Student: What is the starting design, and how does it sit on its target?

Tutor: It is a 63-residue minibinder against a DNA (cytosine-5-)-methyltransferase from Bacteroidota, possibly just one domain of it. All structures and binding outcomes here are computed, and none is measured.

Student: Here are the two chains.

Target: MDFESQFLEFSKGLPLWRPDAVSKNRRAKVVDFFCGCGGTSLGFAAIPDFFQIVCGIDINPIALKSFGSNFGCKTYCKDIREITEDTLKEIKELAAHTKDEPLILVGCAPCQGFSAHRKKDKEKPEDQRNSLIRTFAQLAIQINPDYIVMENVQEVLNGKFRCHYEEAKAIFTEAGYYVTQRVYNAAAFGVPQARVRAIIVASKRPFTMPFGVLKQDSFNTVRDAIGNLPKANDINGNDPYHFSSKHKQSTIDVIAQVPKNGGSRPPHVGPPCLDKVKGFSDVYGRLFWDKPAITITKTSRNPACGRFCHPEEDRGLTLREVARLQSFPDSFIFEGGSSDRYEQVGEAVPPLLSMAIATQIYLQETKPNEL

Starting binder: MRRRRRSSFPKDWLRFWIIRQLKKVRNPGGSYSPEERAEVLAYLKFLAYLIGDDDLLALFDED

Computed backbone of the complex, before any changes:
Amino acid sequence: MDFESQFLEFSKGLPLWRPDAVSKNRRAKVVDFFCGCGGTSLGFAAIPDFFQIVCGIDINPIALKSFGSNFGCKTYCKDIREITEDTLKEIKELAAHTKDEPLILVGCAPCQGFSAHRKKDKEKPEDQRNSLIRTFAQLAIQINPDYIVMENVQEVLNGKFRCHYEEAKAIFTEAGYYVTQRVYNAAAFGVPQARVRAIIVASKRPFTMPFGVLKQDSFNTVRDAIGNLPKANDINGNDPYHFSSKHKQSTIDVIAQVPKNGGSRPPHVGPPCLDKVKGFSDVYGRLFWDKPAITITKTSRNPACGRFCHPEEDRGLTLREVARLQSFPDSFIFEGGSSDRYEQVGEAVPPLLSMAIATQIYLQETKPNEL
Amino acid sequence: MRRRRRSSFPKDWLRFWIIRQLKKVRNPGGSYSPEERAEVLAYLKFLAYLIGDDDLLALFDED
């Protein structure tokens, strides 16, 4: 029975089938590689009393501090390519599980692609940037989890990076895993952002990928996410994250000339070089109130890097705003300085997207018997 | 007694998200067929059940 059919059947008999009644002592364990601040782990943790986040691994010590602050678990500041046998043994001990305690490994390797196109950057070797997918796949089969969840840019499935997916798939398949994958727009899961990502699940049993539940006319919008926020940049306010970058007056003057509610930078406004490249016409652009945001990147702090200006006010987006556009609850903690926090938000898997995957794993693991 | 972070953190955020989505999906002028709407409502109802929010769950019975 596929996921949608299970949902319809579950809804008809909701009082008859209760996950808590069947799996009261059942707990799944999550180990998060390339964990960043923990956006992926939050989607799993959002399902109460089932997923235990047991540790996070990341090379970035500041992002890892955020992970530790939010989940209160062991962290390893390590390059995955340099994990020793001793460290792997510790991780396996933390992840120790019985067949009644499924183990999930998450490996959302960082994207090293070009977010801003420059002529002199075209010579970077792309295969070096994606070797982490293969390394993670090799490490994952050594740990032998019940589920392996990977996220990346869509080009891993439908573009120039597909060779890395095929290599990982071969590793997982040879180790006995079923491999499923899909390209998703996070907006279909309620994230107020158009964010297209590849999700890959390797599992010991066949796995039904989550389906998109929302149509475009039901997508959450920028207004839904940030329209009710108080005044930004208010030193007397209650929210230390509701601050944007302090912009030079010349930057503010450019933004002030951009038409409100989704406007683009007019010709002849700002540096003349911006008029030469049509793709750069989105820089200094304003978000639309009644659409999802464009993809929130690690550079979303900077209006010069994309459509990252507020719909109405003459400023870039605040950290609170970009966090909400990535579907983070306001209680989530981001450690480090301003630049670190925006990078953590931009690199994260949106929690509502990861929660859709976690829900499908939850449903598969809590059924009383075969249906 | 100190306020529990866990009770404020995911449940309140999910509650607001589910309510917002419910209103949008129930819009009779929307693009959903009855079958598509039923599938989305079933997912949202399952999430409400999963987080144990009986007041939220009751909103689905009003239809």
């Amino acid at each position: 029975m596929d996921f949608e059919s299970q949902f319809l059947e579950f809804s008809k008999g909701l009082p008859l089938w209760r996950p808590d009644a069947v799996s009261k002592n059942r707990r799944a364990k999550v180990v998060d590689f390339f964990c960043g601040c923990g956006g992926t782990s939050l989607g799993f943790a959002a399902i109460p009393d089932f997923f235990q986040i047991v540790c996070g691994i990341d090379i970035n010590p500041i992002a890892l501090k955020s992970f530790g602050s939010n989940f209160g678990c062991k962290t390893y500041c390590k390059d995955i390519r340099e994990i020793t046998e001793d460290t792997l043994k510790e991780i396996k001990e933390l992840a120790a599980h019985t067949k009644d305690e499924p183990l999930i490994l998450v490996g959302c390797a960082p994207c090293q692609g070009f977010s801003a196109h420059r002529k002199k950057d075209k010579e970077k070797p792309e295969d070096q940037r994606n070797s982490l997918i293969r390394t993670f796949a090799q490490l994952a089969i050594q740990i032998n989890p019940d589920y392996i969840v990977m996220e990346n840019v869509q080009e891993v499935l439908n573009g120039k990076f597909r060779c890395h997916y095929e290599e990982a798939k071969a590793i997982f398949t040879e180790a006995g895993y079923y491999v499923t994958q899909r390209v998703y727009n996070a907006a279909a899961f309620g994230v107020p952002q158009a964010r297209v990502r590849a999700i890959i699940v390797a599992s010991k049993r066949p796995f039904t990928m989550p389906f998109g539940v929302l149509k475009q006319d039901s997508f959450n919008t920028v207004r839904d996410a940030i329209g009710n926020l108080p005044k930004a940049n208010d030193i007397n306010g209650n929210d230390p994250y509701h601050f944007s970058s302090k912009h030079k007056q010349s930057t503010i003057d450019v933004i002030a000339q951009v038409p409100k509610n989704g406007g683009s930078r007019p010709p002849h406004v700002g540096p003349p070089c911006l008029d030469k490249v049509k793709g750069f016409s989105d820089v200094y652009g304003r978000l639309f109130w009644d659409k999802p945001a464009i993809t929130i990147t690690k550079t979303s702090r900077n209006p010069a890097c994309g459509r990252f200006c507020h719909p109405e006010e003459d400023r870039g987006l605040t950290l609170r705003e970009v966090a909400r556009l990535q579907s983070f609850p306001d209680s989530f903690i981001f450690e480090g300085g301003s630049s670190d926090r925006y990078e953590q938000v931009g690199e994260a898997v949106p929690p509502l997207l990861s929660m859709a995957i976690a829900t499908q794993i939850y449903l598969q693991e809590t059924k009383p018997n075969e249906l | 007694m100190r306020r529990r972070r866990r009770s404020s953190f995911p449940k309140d955020w999910l509650r607001f998200w589910i309510i917002r989505q419910l209103k949008k999906v129930r819009n009779p002028g929307g693009s959903y067929s009855p079958e598509e709407r039923a599938e989305v409502l079933a997912y949202l109802k399952f999430l409400a059940y999963l987080i144990g929010d009986d007041d939220l769950l009751a909103l689905f019975d009003e239809d």

Tutor: The binder's first helix sets Phe9, Trp13, Leu14 and Trp17 against a hydrophobic surface that includes target Leu42, Pro329, Leu352 and Met355. Its second helix brings Tyr43, Phe46 and Leu50 to target Phe7, Ile47, Val213 and Tyr362. Between those groups in the sequence, binder Arg20, Lys24 and Ser31 form hydrogen bonds along the target's Lys215 to Asp224 stretch.

Student: What happens in the first step, leucine 57 to glutamine?

Tutor: It is predicted to bind more weakly than the start. Neither side chain keeps a steady contact with the target, yet the binder settles differently. The contacts don't explain the loss, though leucine may help hold the binder's third helix in place.

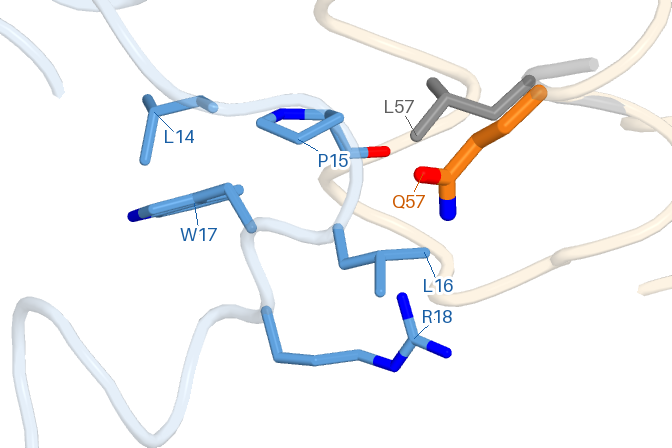
Leucine 57 to glutamine near target Leu14 through Arg18, with the old side chain gray, the new one orange and target residues blue. Here and below, any dashes link polar atoms that lie close in one sampled model; the text counts only contacts that most of the models share.

Student: And serine 31 to asparagine?

Tutor: It scores about level with the start, which remains the running best. This loop residue keeps its backbone hydrogen bond to target Lys215 but loses its bonds to Asp217. Binder Tyr32 meanwhile trades target Ser218 for the backbone of Val213, which may compensate.

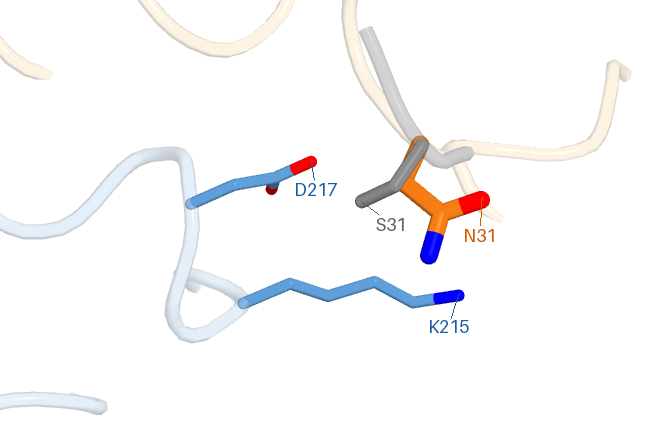
Serine 31 to asparagine, with target Lys215 and Asp217.

Student: What about lysine 24 to alanine?

Tutor: The calculation disfavors it. Lysine reaches from the first helix to form a salt bridge with target Asp224 and a hydrogen bond to the Phe219 backbone, whereas alanine only grazes Ser218. Binder Leu47 also leaves target Met355. A long, positive side chain seems to suit this spot.

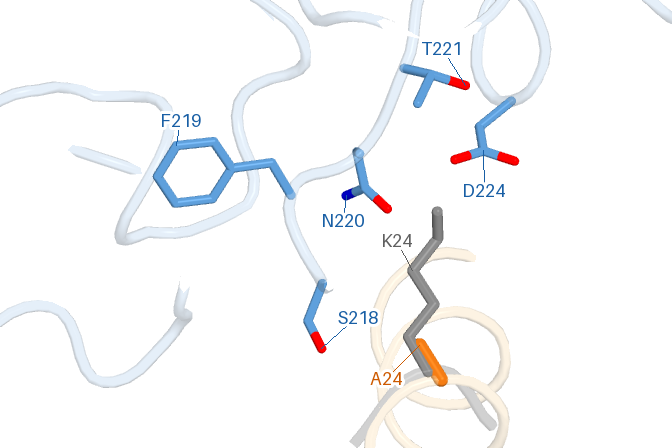
Lysine 24 to alanine, with target Ser218, Phe219 and Asp224.

Student: Next comes arginine 20 to lysine, together with glutamate 39 to arginine.

Tutor: That pair is predicted to bind more tightly and becomes the running best. On the second helix, Glu39 sits close to the like charge of target Glu4, and arginine turns that repulsion into a salt bridge. Lys20 forms a salt bridge with target Asp224, where arginine bonds to the backbone. Either could help, and this step cannot divide the credit.

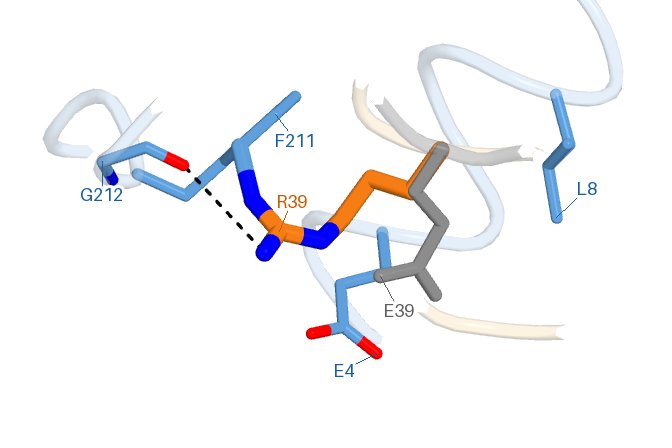
Glutamate 39 to arginine, with target Glu4, Leu8, Phe211 and Gly212.

Student: With those carried forward, how does leucine 50 to alanine fare?

Tutor: It scores far below the running best. Leucine nestles among target Trp17, Ile47 and Tyr362. Alanine only brushes its surroundings, the binder repositions, and its Phe46 loses target Leu363. Probably a methyl group is too small to fill this hydrophobic site.

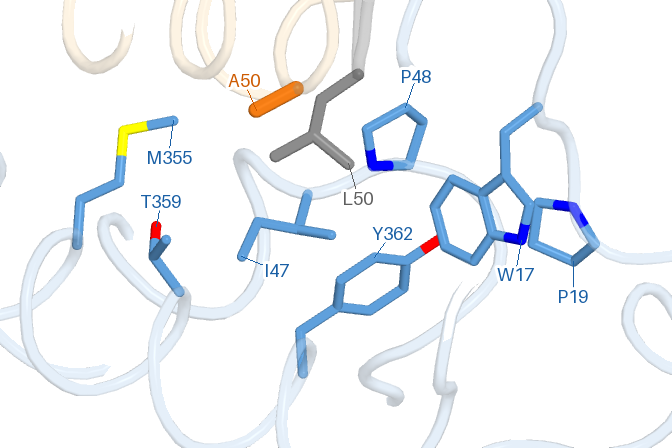
Leucine 50 to alanine, with target residues including Trp17, Ile47 and Tyr362.

Student: Suppose tryptophan 17 to threonine is combined with tyrosine 32 to tryptophan.

Tutor: Predicted binding is much weaker. The binder's Trp17 covers target Pro192, Asn220, Ala225 and Leu352, while threonine hardly reaches Asn220. Trp32 still lies against target Lys215 and Ser218 but lacks tyrosine's hydrogen bonds to the Val213 and Lys215 backbone. Both losses could matter.

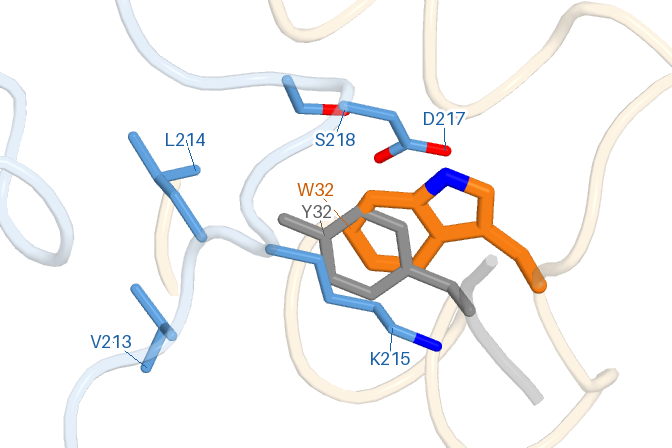
Tyrosine 32 to tryptophan, with target Val213, Lys215 and Ser218.

Student: What of phenylalanine 9 to histidine with lysine 24 to arginine?

Tutor: The calculation strongly disfavors them. Arg24 preserves the salt bridge to target Asp224 and the contact with Ser218. The more polar His9 gives up phenylalanine's hold on target Leu42 and Ala45, and just skims Ser331. That makes position 9 the likelier cause, although it is not isolated.

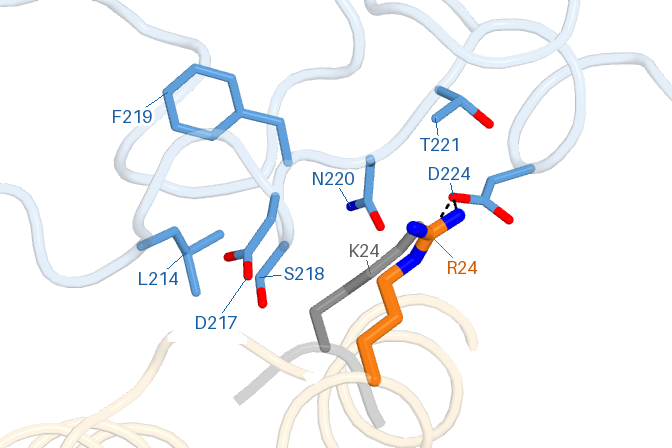
Lysine 24 to arginine, with target residues including Ser218 and Asp224.

Student: And tyrosine 43 to asparagine with leucine 47 to glutamine?

Tutor: The prediction is essentially unchanged, so the running best stays. Tyr43 rests on target Phe7 and Val213, and Asn43 finds Phe211 instead. Leu47 has only a glancing contact with target Met355 and Thr359, so there may be little to lose when glutamine lets go.

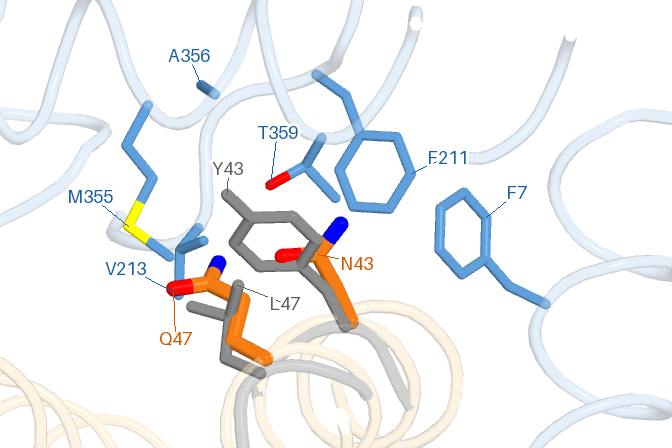
Tyrosine 43 to asparagine and leucine 47 to glutamine, with target Phe7, Phe211, Val213 and Met355.

Student: How about tyrosine 43 to threonine alone?

Tutor: This scores far below the running best. The binder can no longer be placed reliably, so no new contacts can be read. Threonine branches close to the backbone and tends to suit helices poorly, which might explain the contrast with the asparagine variant.

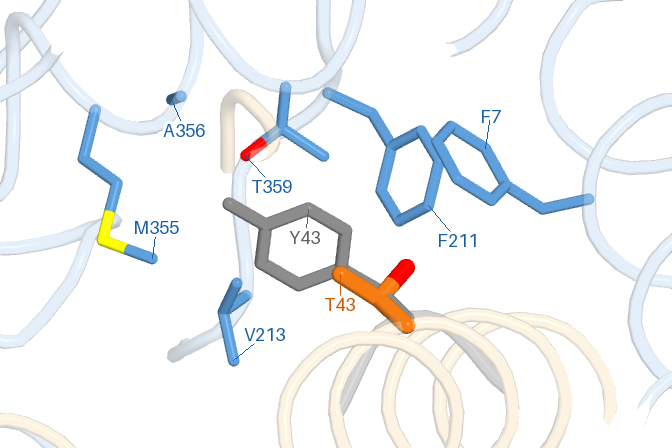
Tyrosine 43 to threonine, laid onto the earlier design's pose, with target Phe7, Phe211 and Val213.

Student: Back in the loop, what does serine 31 to tyrosine do?

Tutor: It is predicted to bind much more weakly. Serine's hydrogen bonds to target Lys215 and Asp217 disappear, leaving faint contact with Asp217. Since asparagine is tolerated, the inference is that a small polar residue fits here and a bulky ring does not.

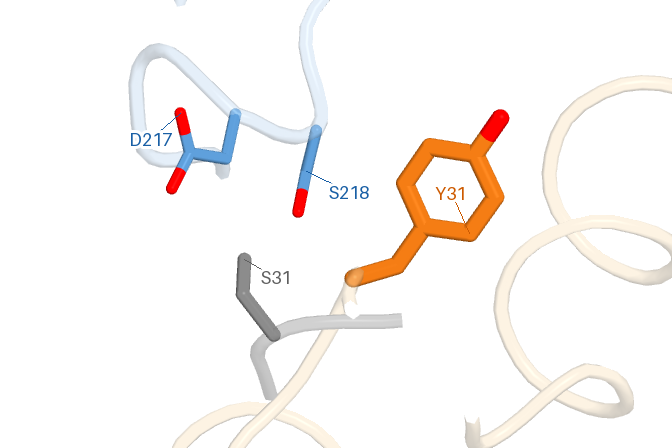
Serine 31 to tyrosine, with the old binder laid onto the new pose, beside target Asp217 and Ser218.

Student: Take serine 7 to leucine with tyrosine 43 to leucine.

Tutor: They are heavily disfavored by the calculation, which finds no dependable placement for the binder. Ser7, on the first helix, has no lasting target contact, whereas Tyr43 meets target Phe7 and Val213. Suspicion falls on position 43, but the mutation at 7 cannot be excluded.

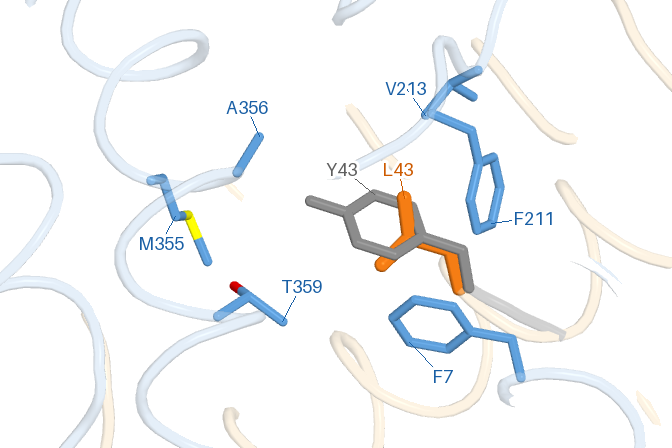
Tyrosine 43 to leucine, laid onto the earlier design's pose, with target Phe7, Phe211 and Val213.

Student: What follows from phenylalanine 46 to aspartate with leucine 57 to glutamate?

Tutor: Much weaker binding is predicted. Phe46 sits among target Phe7, Phe10, Trp17, Thr359, Tyr362 and Leu363, and aspartate engages none of them. The binder moves, and its own Trp17 loses target Pro192, Asn220 and Ala225. A charge plausibly suits that oily pocket badly. Glu57 stays off the target but may contribute, since glutamine there is also disfavored.

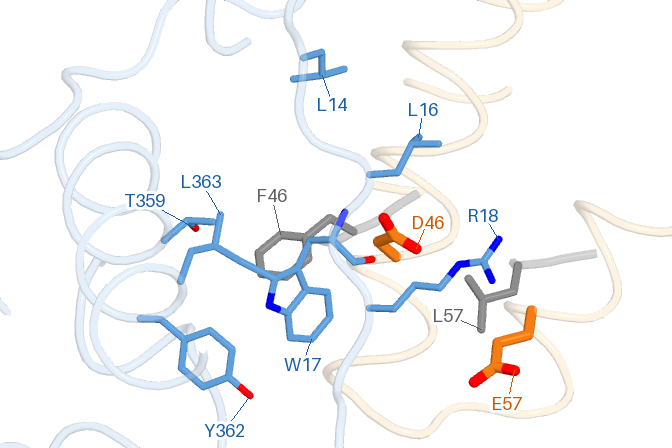
Phenylalanine 46 to aspartate and leucine 57 to glutamate, with target residues including Trp17, Thr359, Tyr362 and Leu363.

Student: And proline 10 to alanine?

Tutor: It scores above the running best and takes its place. Proline has no steady target contact, while alanine tucks against target Ala45 and Ala46. As the binder resettles, its Arg6 hydrogen-bonds to target Asn70, and its Lys11 meets Pro48 and forms a salt bridge with Asp49. In exchange, binder Trp13 loses its bond to target Ser327, and binder Trp17 leaves Pro192 and Asn220. Proline lacks a backbone NH, so removing it may let the first helix form more regularly.

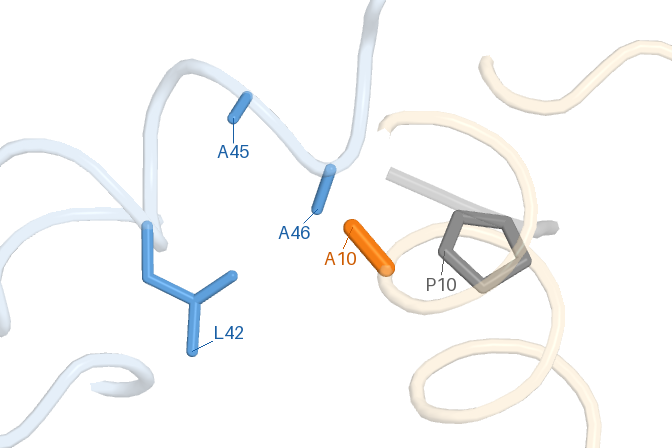
Proline 10 to alanine, with the old binder laid onto the new pose, beside target Leu42, Ala45 and Ala46.

Student: Keeping Ala10, what about aspartate 63 to leucine?

Tutor: The calculation disfavors it. Neither residue at the binder's tip stays in touch with the target. Elsewhere, binder Arg6 exchanges its bond to target Asn70 for contact with Phe71, and binder Lys45 loses its bond to the target's Ser11 backbone. Why the tip should affect them is unclear.

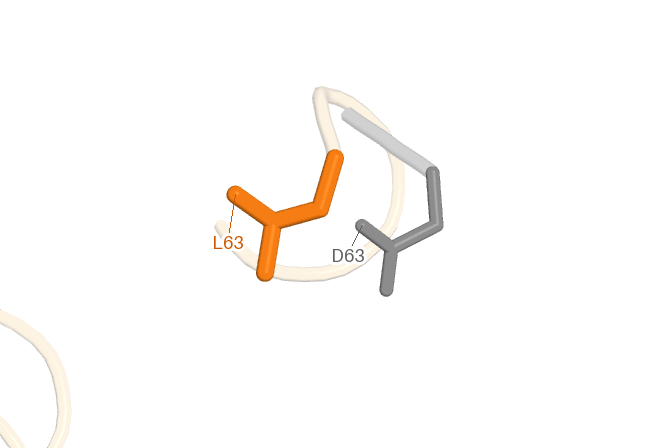
Aspartate 63 to leucine, with the old binder laid onto the new pose and no target residue close enough to draw.

Student: How does tyrosine 43 to phenylalanine compare?

Tutor: It scores far below the running best, with no trustworthy arrangement of the complex. Tyrosine here leans on target Val213, and phenylalanine lacks only its hydroxyl. Perhaps the position needs a polar end, which asparagine offers and the shorter threonine cannot extend as far. No hydrogen bond from Tyr43 to the target supports that guess.

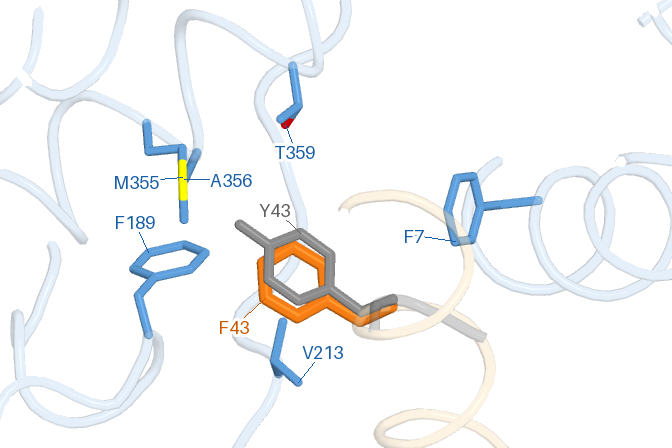
Tyrosine 43 to phenylalanine, laid onto the earlier design's pose, with target Phe7, Phe189 and Val213.

Student: And phenylalanine 9 to arginine with leucine 50 to alanine?

Tutor: These are predicted to bind far more weakly. Arg9 abandons target Leu42, Pro329 and Phe332, while Ala50 loses leucine's close fit with Ile47, Thr359 and Tyr362. The binder shifts, breaking its links to target Ala46, Asp49 and Asn70. Ala50 alone is already very costly in the earlier step, so the share due to Arg9 is unknown.

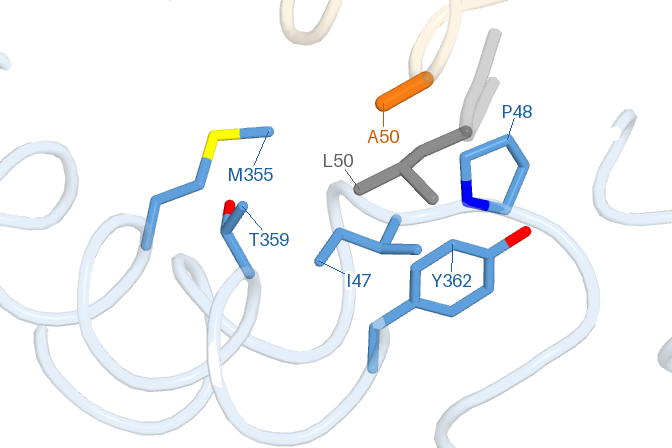
Leucine 50 to alanine, with target Ile47, Pro48, Met355, Thr359 and Tyr362.

Student: Which design comes out best overall?

Tutor: The one carrying arginine 20 to lysine, glutamate 39 to arginine and proline 10 to alanine. It scores far above the start, and its interface is modelled with confidence.

Final binder: MRRRRRSSFAKDWLRFWIIKQLKKVRNPGGSYSPEERARVLAYLKFLAYLIGDDDLLALFDED

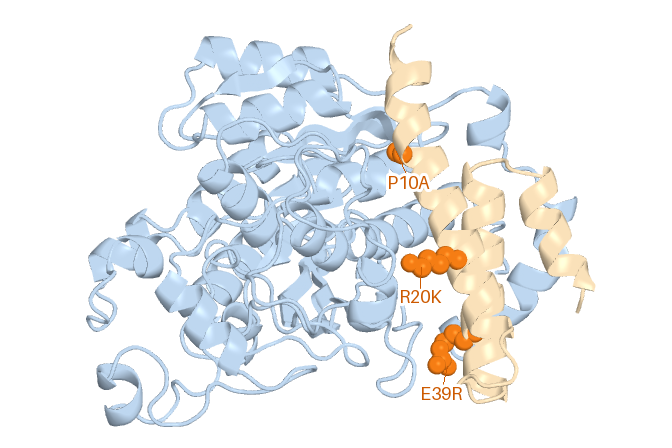
The final complex, with the target pale blue, the binder pale orange and side chains that differ from the start as orange spheres.

Student: So what does this target want from a binder?

Tutor: The predictions favor a hydrophobic center with matched charges around it. Binder Phe9, Trp13, Leu14 and Trp17 cover the surface around target Leu42, Ala46 and Leu352, while Phe46 and Leu50 fill the region by Tyr362. The evidence for keeping bulk is clearest at 50, since 9, 17 and 46 change only in pairs, and 13 and 14 go untested.

Around that center, the favored design offers positive side chains to the target's acids: Lys11 to Asp49, Lys24 to Asp224, with Lys20 at that residue's backbone, and Arg39 to Glu4. The calculation also prefers alanine to proline at 10, a small polar residue at 31, and tyrosine at 43, where asparagine is tolerated alongside Gln47.

It argues against shrinking or charging the hydrophobic anchors, shortening Lys24, a bulky ring at 31, and threonine, phenylalanine or probably leucine at 43. Even Leu57 and Asp63, with no steady target contact, score above the replacements tried.